# Shaping a minibinder for holo-[acyl-carrier-protein] synthase

Let's begin with a phenylalanine. It sits in a loop of our target, bacterial holo-[acyl-carrier-protein] synthase, and side chains from our starting design, a three-helix minibinder of 87 residues, gather around it. Every structure and binding outcome here is computed, and none has been measured.

Here is the target: MVAGVGVDLVVVGRVEAALKRWGERLTGRLFTSREREEAARSPHPSASLAARFAAKEAFLKALGSGLFQVPFREIEVIREPSGRPRLELHGSAARLCREKGVKGVHLSLSHDGGVAIAVVVLEV

And here is the starting binder: LLEQLKDAYALFGLELEELKGAEPSELKYVIKKSEFLIDDFKEVAERVEEEGEELSEETKEVAEEVEEVKSEFMEVYEKRLEDLKAQ

Predicted structure:
Amino acid sequence: MVAGVGVDLVVVGRVEAALKRWGERLTGRLFTSREREEAARSPHPSASLAARFAAKEAFLKALGSGLFQVPFREIEVIREPSGRPRLELHGSAARLCREKGVKGVHLSLSHDGGVAIAVVVLEV
Amino acid sequence: LLEQLKDAYALFGLELEELKGAEPSELKYVIKKSEFLIDDFKEVAERVEEEGEELSEETKEVAEEVEEVKSEFMEVYEKRLEDLKAQ
């Protein structure tokens, strides 16, 4: 049963500008070291980070949660060996999902034309 | 509380750059995102005020840094809101 759907759009160039100005204080806070390493290996590192940020925001929207309910780093975007993206939840993010009865979290990412999009579907 | 303030620093920084660079066609969307951030941060700001002198020195320092970036963000937000109304 679908309990929530979240979607978010992020302009890649604006994320790139933010990364340049704010550096490690932004990237180290919003992304895990694994996420940053995976993005760096992508053909389009800034687009990869933008899509991951969109995924975290989409997850919070789907859950009906505010931006400060759980740390952004606890909503980790990883790539399966197939290349398919997945959310891996840690700490308080995982706990919040259990409290809300979430049984499955589904993620789809895409980017084109300078825009990244993420869709999250929560299953109970 | 300290983790929320560190996230706030990053989120206000990122959203500030989105506001500054928003094209006219994007402005309504970006302003709505900014308003979500402003509203959600209210609870964090209230906790900072409530705990006051009981905050660690590190938490006080980060809270001050957040207020600095938020101040710049609010200036740009208000300017871009006026830009939207003029469209």
């Amino acid at each position: 049963m679908v309990a929530g759907v979240g979607v978010d759009l992020v302009v890649v160039g604006r994320v790139e500008a933010a990364l340049k100005r704010w550096g490690e204080r932004l990237t180290g806070r919003l992304f895990t070291s694994r996420e940053r390493e995976e993005a760096a290996r992508s053909p389009h590192p800034s687009a990869s980070l933008a899509a991951r940020f969109a995924a975290k925001e989409a997850f919070l929207k789907a859950l009906g949660s505010g931006l400060f309910q759980v740390p952004f780093r606890e909503i980790e975007v990883i790539r399966e060996p197939s290349g398919r993206p997945r959310l891996e939840l840690h700490g308080s993010a995982a706990r919040l999902c259990r409290e809300k009865g979430v049984k499955g979290v589904h993620l789809s990412l895409s980017h084109d034309g300078g825009v990244a999009i993420a869709v999250v579907v929560l299953e109970v | 509380l300290l983790e929320q303030l560190k996230d706030a620093y990053a989120l206000f920084g990122l959203e500030l750059e989105e506001l500054k660079g928003a094209e006219p066609s994007e402005l309504k969307y970006v302003i709505k995102k900014s308003e979500f951030l402003i509203d959600d941060f209210k609870e964090v700001a209230e906790r900072v005020e409530e705990e006051g002198e009981e905050l660690s020195e590190e938490t006080k320092e980060v809270a001050e840094e957040v207020e600095e970036v938020k101040s710049e963000f609010m200036e740009v937000y208000e300017k871009r809101l006026e830009d939207l109304k003029a469209q």

That phenylalanine is the target's F68. The binder's helix 1 runs from there past target R29 and W22 to R14, helix 2 meets both the loop and a target strand, and helix 3 reaches target R21, W22 and R25. A script chooses the mutations, and each mutant is built on, and compared with, the best design so far, which we'll call the incumbent.

## L14A, A22I and L37P

Relative to the starting design, L14A, A22I and L37P greatly weaken the predicted association. In helix 1, L14 rests against target A18, L26 and F53; loop residue A22 grazes target R14; and L37 in helix 2 covers target L67 and F68. The mutant cannot be placed reliably. Alanine removes hydrophobic bulk and proline disrupts helices, so both are plausible culprits.

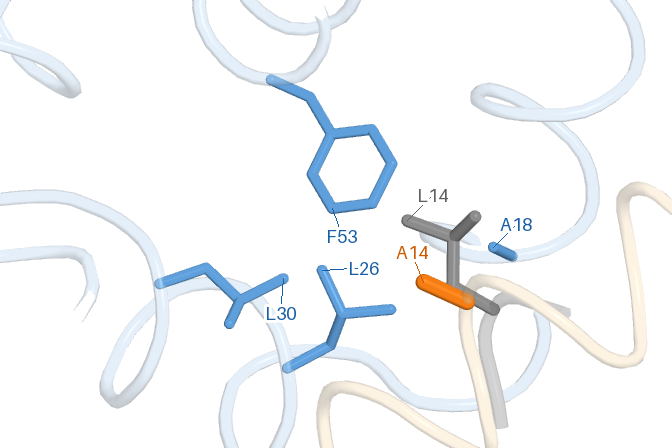
L14A near target A18, L26, L30 and F53, with the old side chain gray, the new one orange and target residues blue. These views use one predicted model apiece and draw its polar contacts as dashes; the text goes by what most predictions agree on, which may be fewer bonds.

## Q4W, D7F and A10W

Q4W, D7F and A10W leave us with a much weaker predicted binder. On helix 1, Q4 and D7 hydrogen-bond to the backbone of target F68 and F72, respectively, while A10 tucks against target L26, R29 and L30. No dependable pose emerges, so we can only infer that the large rings sacrifice hydrogen bonds and crowd a close fit.

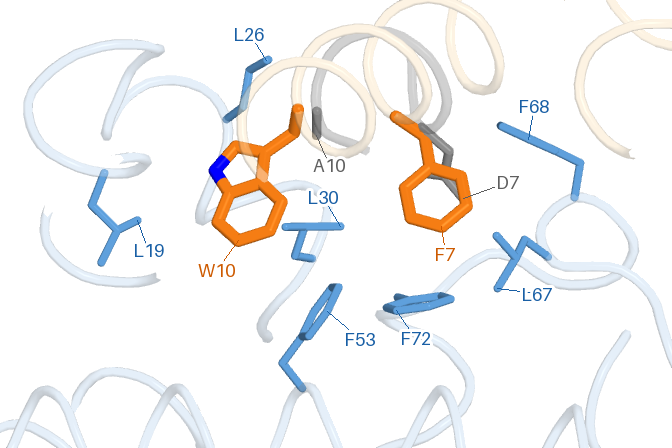
A10W and D7F among target residues including L26, L30, F68 and F72.

## D7Q

Now D7Q alone: predicted binding improves greatly. The helix 1 aspartate forms a salt bridge with target R29 and a hydrogen bond to the backbone of target F72. Glutamine gives up the bridge, but bonds to the target backbone at L67, V70 and F72 and nestles against F68, P71 and F72. Its amide both donates and accepts hydrogen bonds, which probably suits exposed loop backbone. This mutant becomes the incumbent.

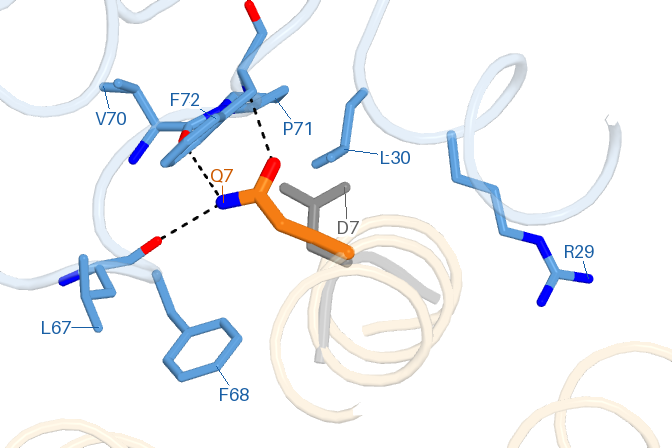
D7Q with target R29, L67, F68, V70, P71 and F72.

## A22Y and E65W

Against the incumbent, A22Y and E65W sharply weaken the modelled association. The loop tyrosine reaches target V11 and R14. In helix 3, tryptophan still touches target R25 but forfeits glutamate's salt bridges to target R25 and R29. Binder E26 also loses its bridge to target R14, and binder L14 leaves target A18. The lost charge pairs may outweigh the added packing.

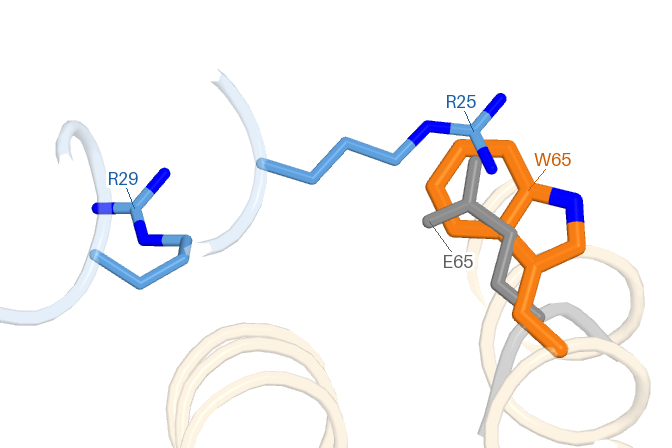
E65W beside target R25 and R29.

## Y9H, E18Q and F41Y

Y9H, E18Q and F41Y give a binder predicted to be about equally good. On helix 1, histidine keeps target W22 and trades contact with target R25 for a hydrogen bond to target R29, while position 18 still leans on target R14. Position 41 in helix 2 still meets target F68. Their roles largely survive, and the incumbent stays.

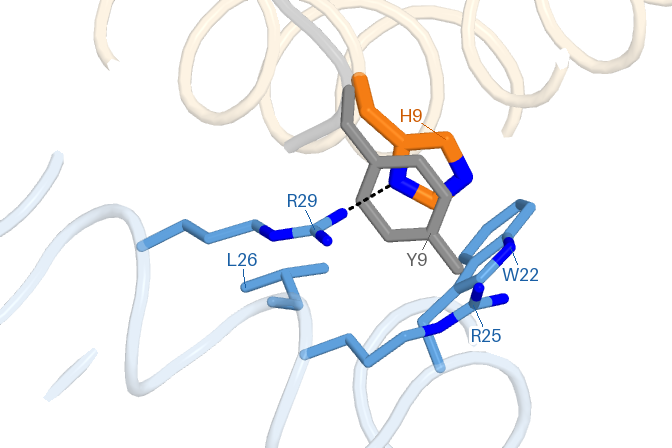
Y9H near target W22, R25, L26 and R29.

## K6D, Q7Y and E65T

Take K6D, Q7Y and E65T: computed binding deteriorates markedly. In helix 1, D6 gains salt bridges to target R25 and R29, just as position 65 in helix 3 loses them. Tyrosine at 7 keeps the backbone bond to target F72 but drops those to target L67 and V70. Moving the negative charge evidently does not rescue this combination, though we cannot blame any single mutation.

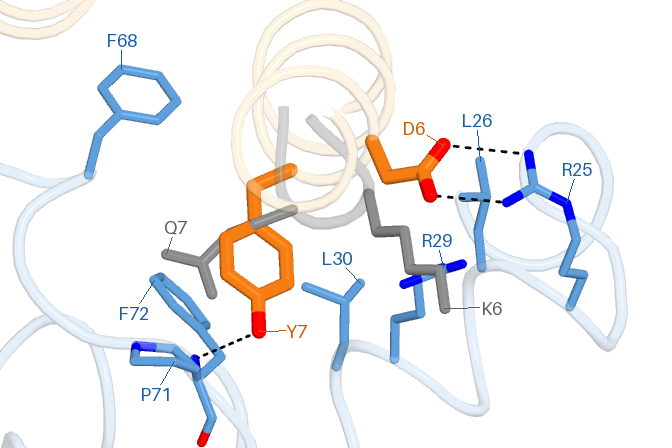
Q7Y and K6D with target residues including R25, R29, F68 and F72.

## E82A

E82A does not appreciably alter the predicted association. Neither side chain at this helix 3 position makes steady contact with the target, which presumably explains the indifference. We keep the glutamate.

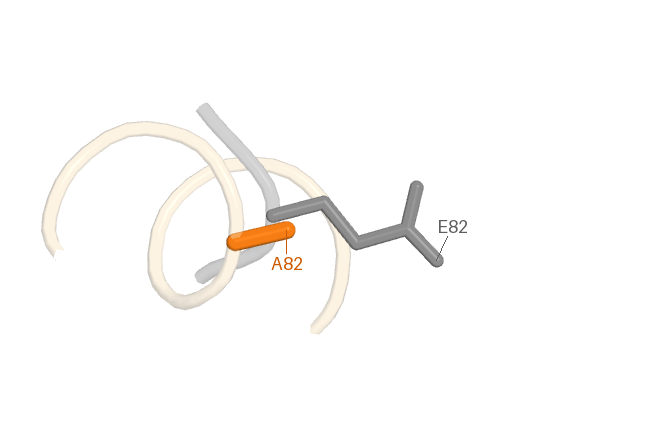
E82A, with no target residue close enough to be drawn.

## L16F and F36I

L16F and F36I leave a far weaker binder in the prediction. Beforehand, L16 in helix 1 only brushes target R21 and W22, and F36 in helix 2 lies against target L67. Afterward there is no trustworthy pose, and those modest contacts don't explain so large a loss. The binder's own helix packing may be disturbed.

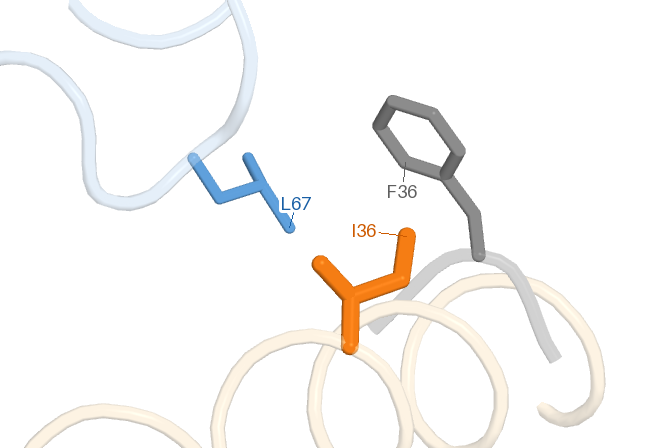
F36I, laid onto the earlier design's pose, beside target L67.

## L14M, E18M and Y29H

With L14M, E18M and Y29H, predicted binding improves. In helix 1, M14 keeps target V15, L26 and F53 while releasing A18, and position 18 shifts from target R14 to V10. In helix 2, binder position 29 loses its faint contact with target D8 and K61.

Elsewhere, binder L11 gains target L30, binder E17 hydrogen-bonds to target W22, and binder K33 pairs with target D8. Flexible methionines may settle well on this hydrophobic surface, but the credit belongs to the group. All three mutations enter the incumbent.

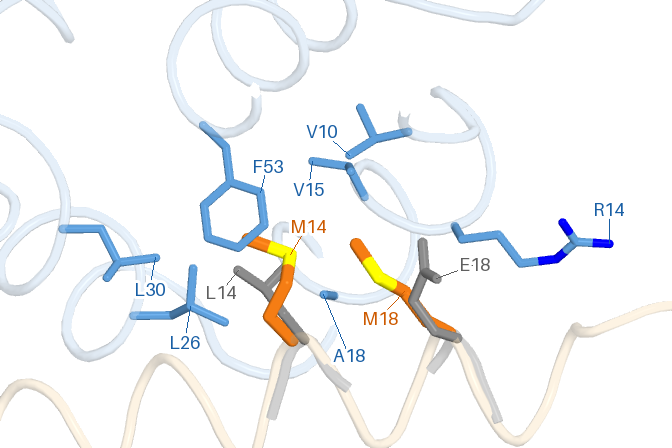
L14M and E18M among target V10, R14, V15, L26 and F53.

## K33Y and F36Y

Relative to that incumbent, K33Y and F36Y hardly change the computed association. Both lie in helix 2. Y33 replaces salt bridges to target D8 and E57 with a hydrogen bond to E57 and packing against E57 and L67. Y36 keeps target L67 and adds a bond to the backbone of target S65. Gains and losses seem to cancel, and neither mutation is kept.

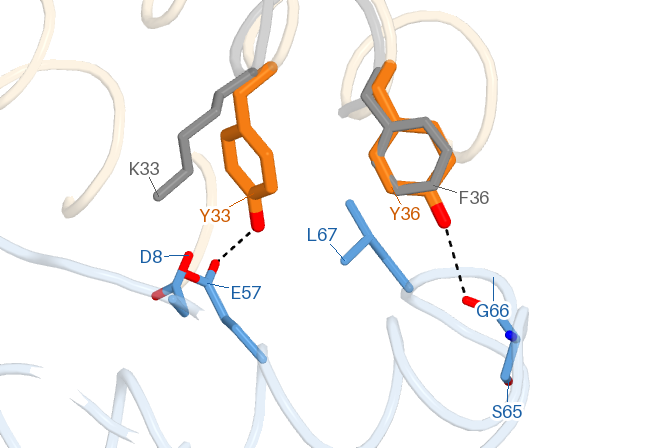
K33Y and F36Y near target D8, E57, S65 and L67.

## F36R

F36R yields an equally good binder, as far as the prediction can tell. Arginine preserves helix 2's contact with target L67 and bonds to the backbone of target S65, but approaches the positive target K61. Binder E15 also ends up near the negative target E57. Repulsion may offset the new bond, and the incumbent stands.

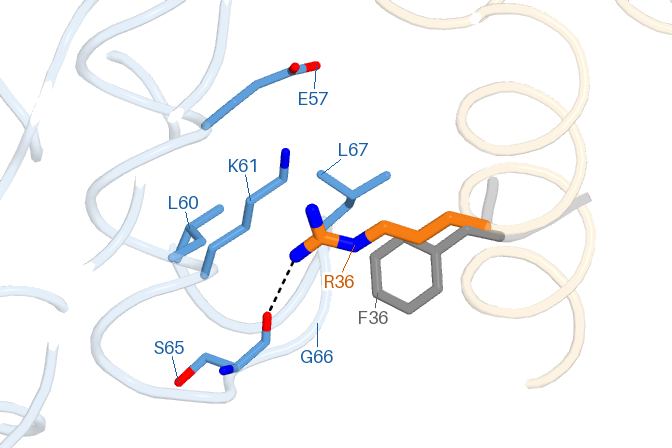
F36R with target E57, K61, S65 and L67.

## Q7D and M18Q

Consider Q7D with M18Q, both in helix 1: modelled binding deteriorates. Aspartate pairs with target R29 but abandons the target backbone at L67, V70 and F72. Glutamine at 18 leaves target V10 and merely skims target V11, R14 and V15. The direction agrees with D7Q earlier, although either change could contribute.

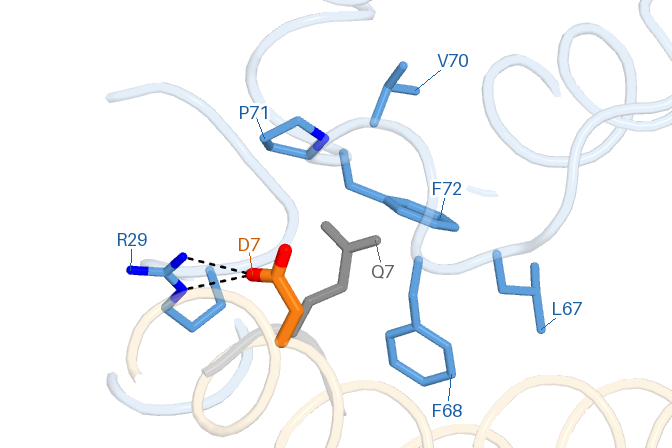
Q7D with target R29, L67, V70 and F72.

## Y9H

On its own, Y9H leaves the predicted association essentially where it was. Tyrosine in helix 1 lies across target W22, R25 and R29; histidine holds the tryptophan and hydrogen-bonds to target R29. Binder L16 slips off target W22, and binder E17 loses its hydrogen bond there. Either ring appears adequate, and we retain tyrosine.

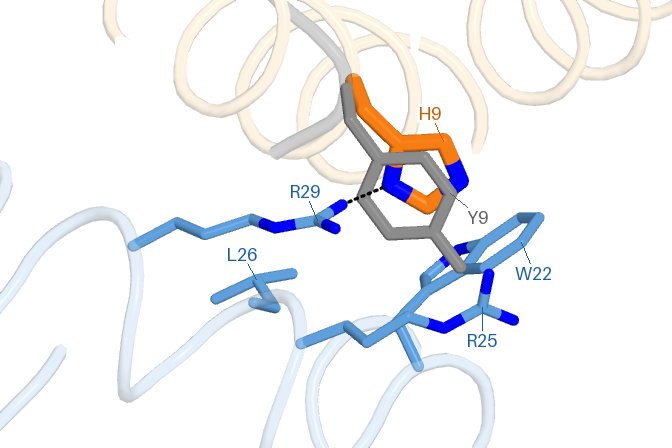
Y9H beside target W22, R25, L26 and R29.

## K33R and K79E

K33R and K79E produce a binder expected to be about as good. Arginine in helix 2 makes the same salt bridges to target D8 and E57 as lysine, and position 79 in helix 3 has no lasting target contact either way. The interface chemistry is conserved, and neither mutation goes forward.

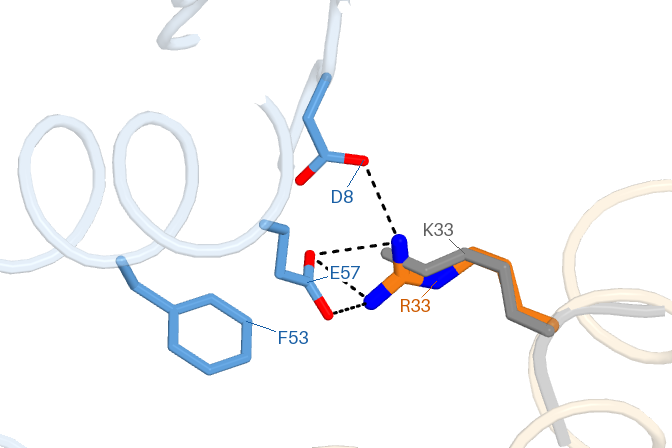
K33R near target D8, F53 and E57.

## E15I and F36R

For E15I with F36R, predicted binding improves. R36 again meets target L67 and the S65 backbone, close to K61. In helix 1, E15 has no steady contact, and isoleucine only grazes target E57. Meanwhile, binder M18 gains target R14, and binder H29 bonds to the backbone of target L9.

Remember that F36R alone makes no clear difference to this same incumbent, so E15I tips the balance, at least alongside arginine. A likely reason is that it removes a negative charge near target E57. Both mutations are carried forward.

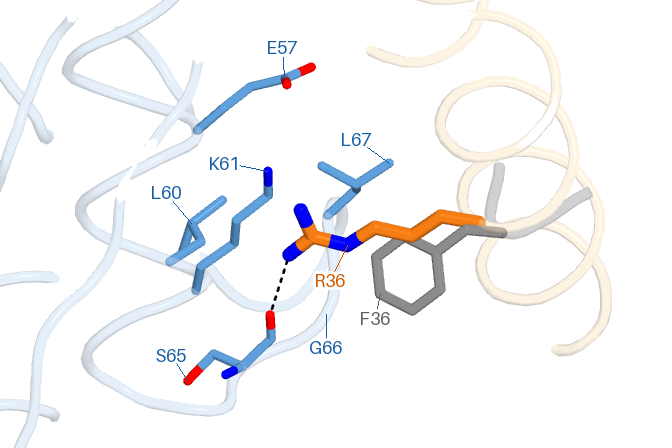
F36R among target E57, K61, S65 and L67.

## G21Q and E26K

Compared with the new incumbent, G21Q and E26K scarcely alter the modelled association. Position 21 in helix 1 swaps its backbone hydrogen bond to target R14 for packing there. Position 26 in helix 2 gives up its salt bridge to that arginine and touches target V11. A new bridge from binder E3 to target R29 may compensate. The incumbent holds.

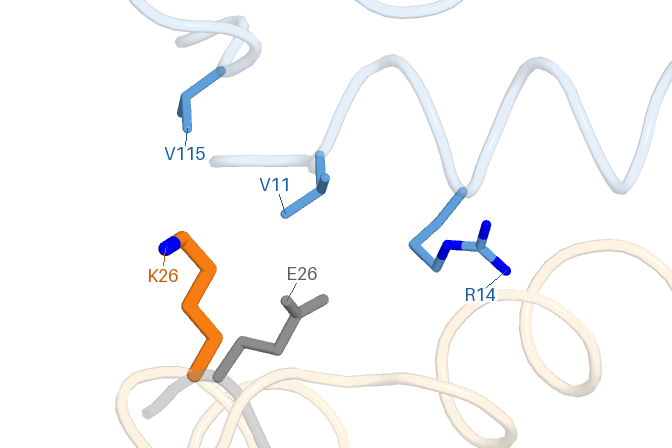
E26K near target V11, R14 and V115.

## L37W

L37W makes for a weaker predicted binder. Leucine in helix 2 fits against target L67 and F68. Tryptophan keeps target L67, reaches F53 and hydrogen-bonds to E57, but both it and binder Q7 lose target F68. The larger ring probably spoils the fit around that phenylalanine.

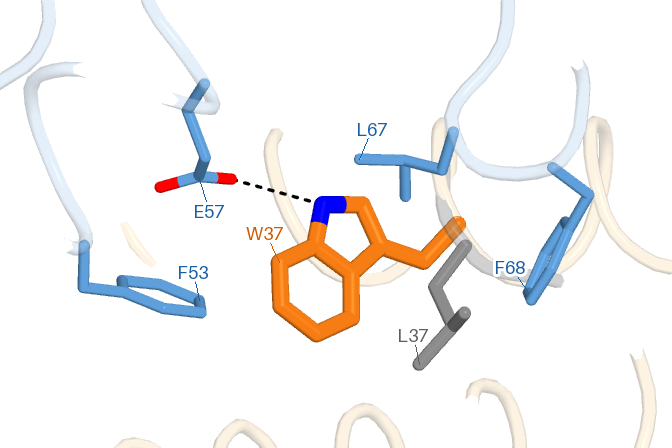
L37W with target F53, E57, L67 and F68.

## Q7D, H29R and E65S

With Q7D, H29R and E65S, computed binding persists about unchanged. In helix 1, aspartate again exchanges the loop bonds for a salt bridge to target R29. The binder's new helix 2 arginine keeps the backbone bond to target L9 and adds packing there. Serine in helix 3 replaces bridges to target R25 and R29 with a hydrogen bond to R25. The companion mutations may offset the loss of glutamine, though the contacts don't settle how. None is adopted.

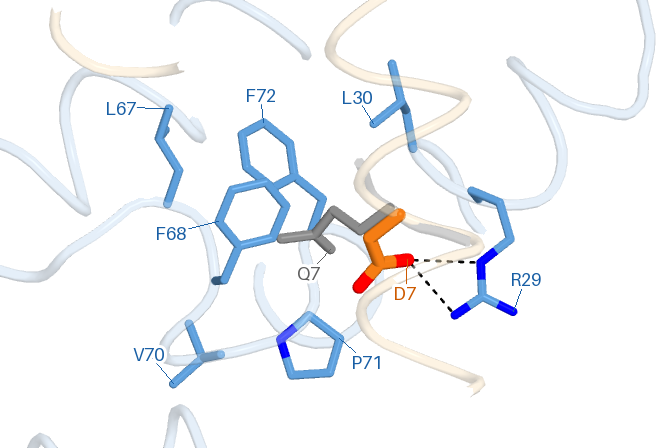
Q7D near target R29, L67, F68, V70 and F72.

## The best design

Our best design is the incumbent established by E15I and F36R, and it is predicted to bind far better than the start. It carries D7Q, L14M, E15I, E18M, Y29H and F36R.

Its sequence is: LLEQLKQAYALFGMILEMLKGAEPSELKHVIKKSERLIDDFKEVAERVEEEGEELSEETKEVAEEVEEVKSEFMEVYEKRLEDLKAQ

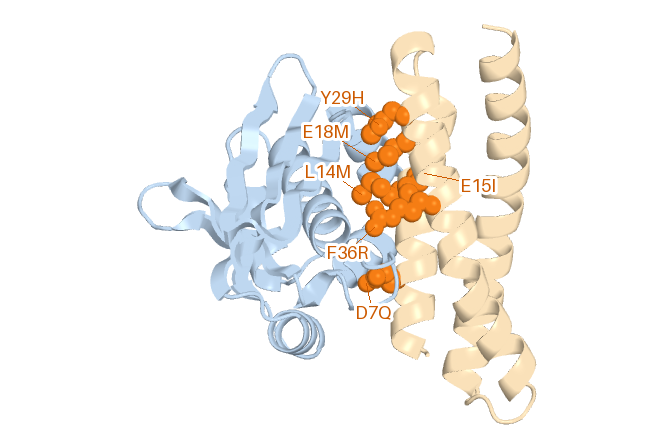
The whole final complex, with the target pale blue, the binder pale orange and side chains that differ from the start as orange spheres.

## What this target wants

So we return to the phenylalanine. The predictions favor a snug enclosure of target F68 by binder Q7, A8, L11, L37, D40, F41 and V44, with leucine preferred to tryptophan at 37. They also favor polar groups on that loop's backbone, supplied by binder Q4, Q7 and D40. Glutamine at 7 is the clearest individual gain, although one combination does about as well without it.

Along helix 1, the favored designs put small A10 and hydrophobic L11, M14 and M18 against the patch formed by target V10, V15, L26, L30 and F53. At binder position 15, near target E57, isoleucine is preferred to glutamate when R36 is present.

Around the edge, the binder's acidic E17, E26, E65 and E72 meet target arginines, and its K33 meets target D8 and E57. The predictions are more forgiving here: the bridges from binder positions 26, 33 and 65 each disappear in some mutant without a clear net cost.

What should we avoid? The poorly predicted combinations include proline in helix 2, alanine at binder position 14, bulky aromatics at 4, 7 and 10, and the pairs A22Y with E65W and L16F with F36I. Those warnings apply to groups of mutations, so treat each member as a suspect whose individual effect is still unknown.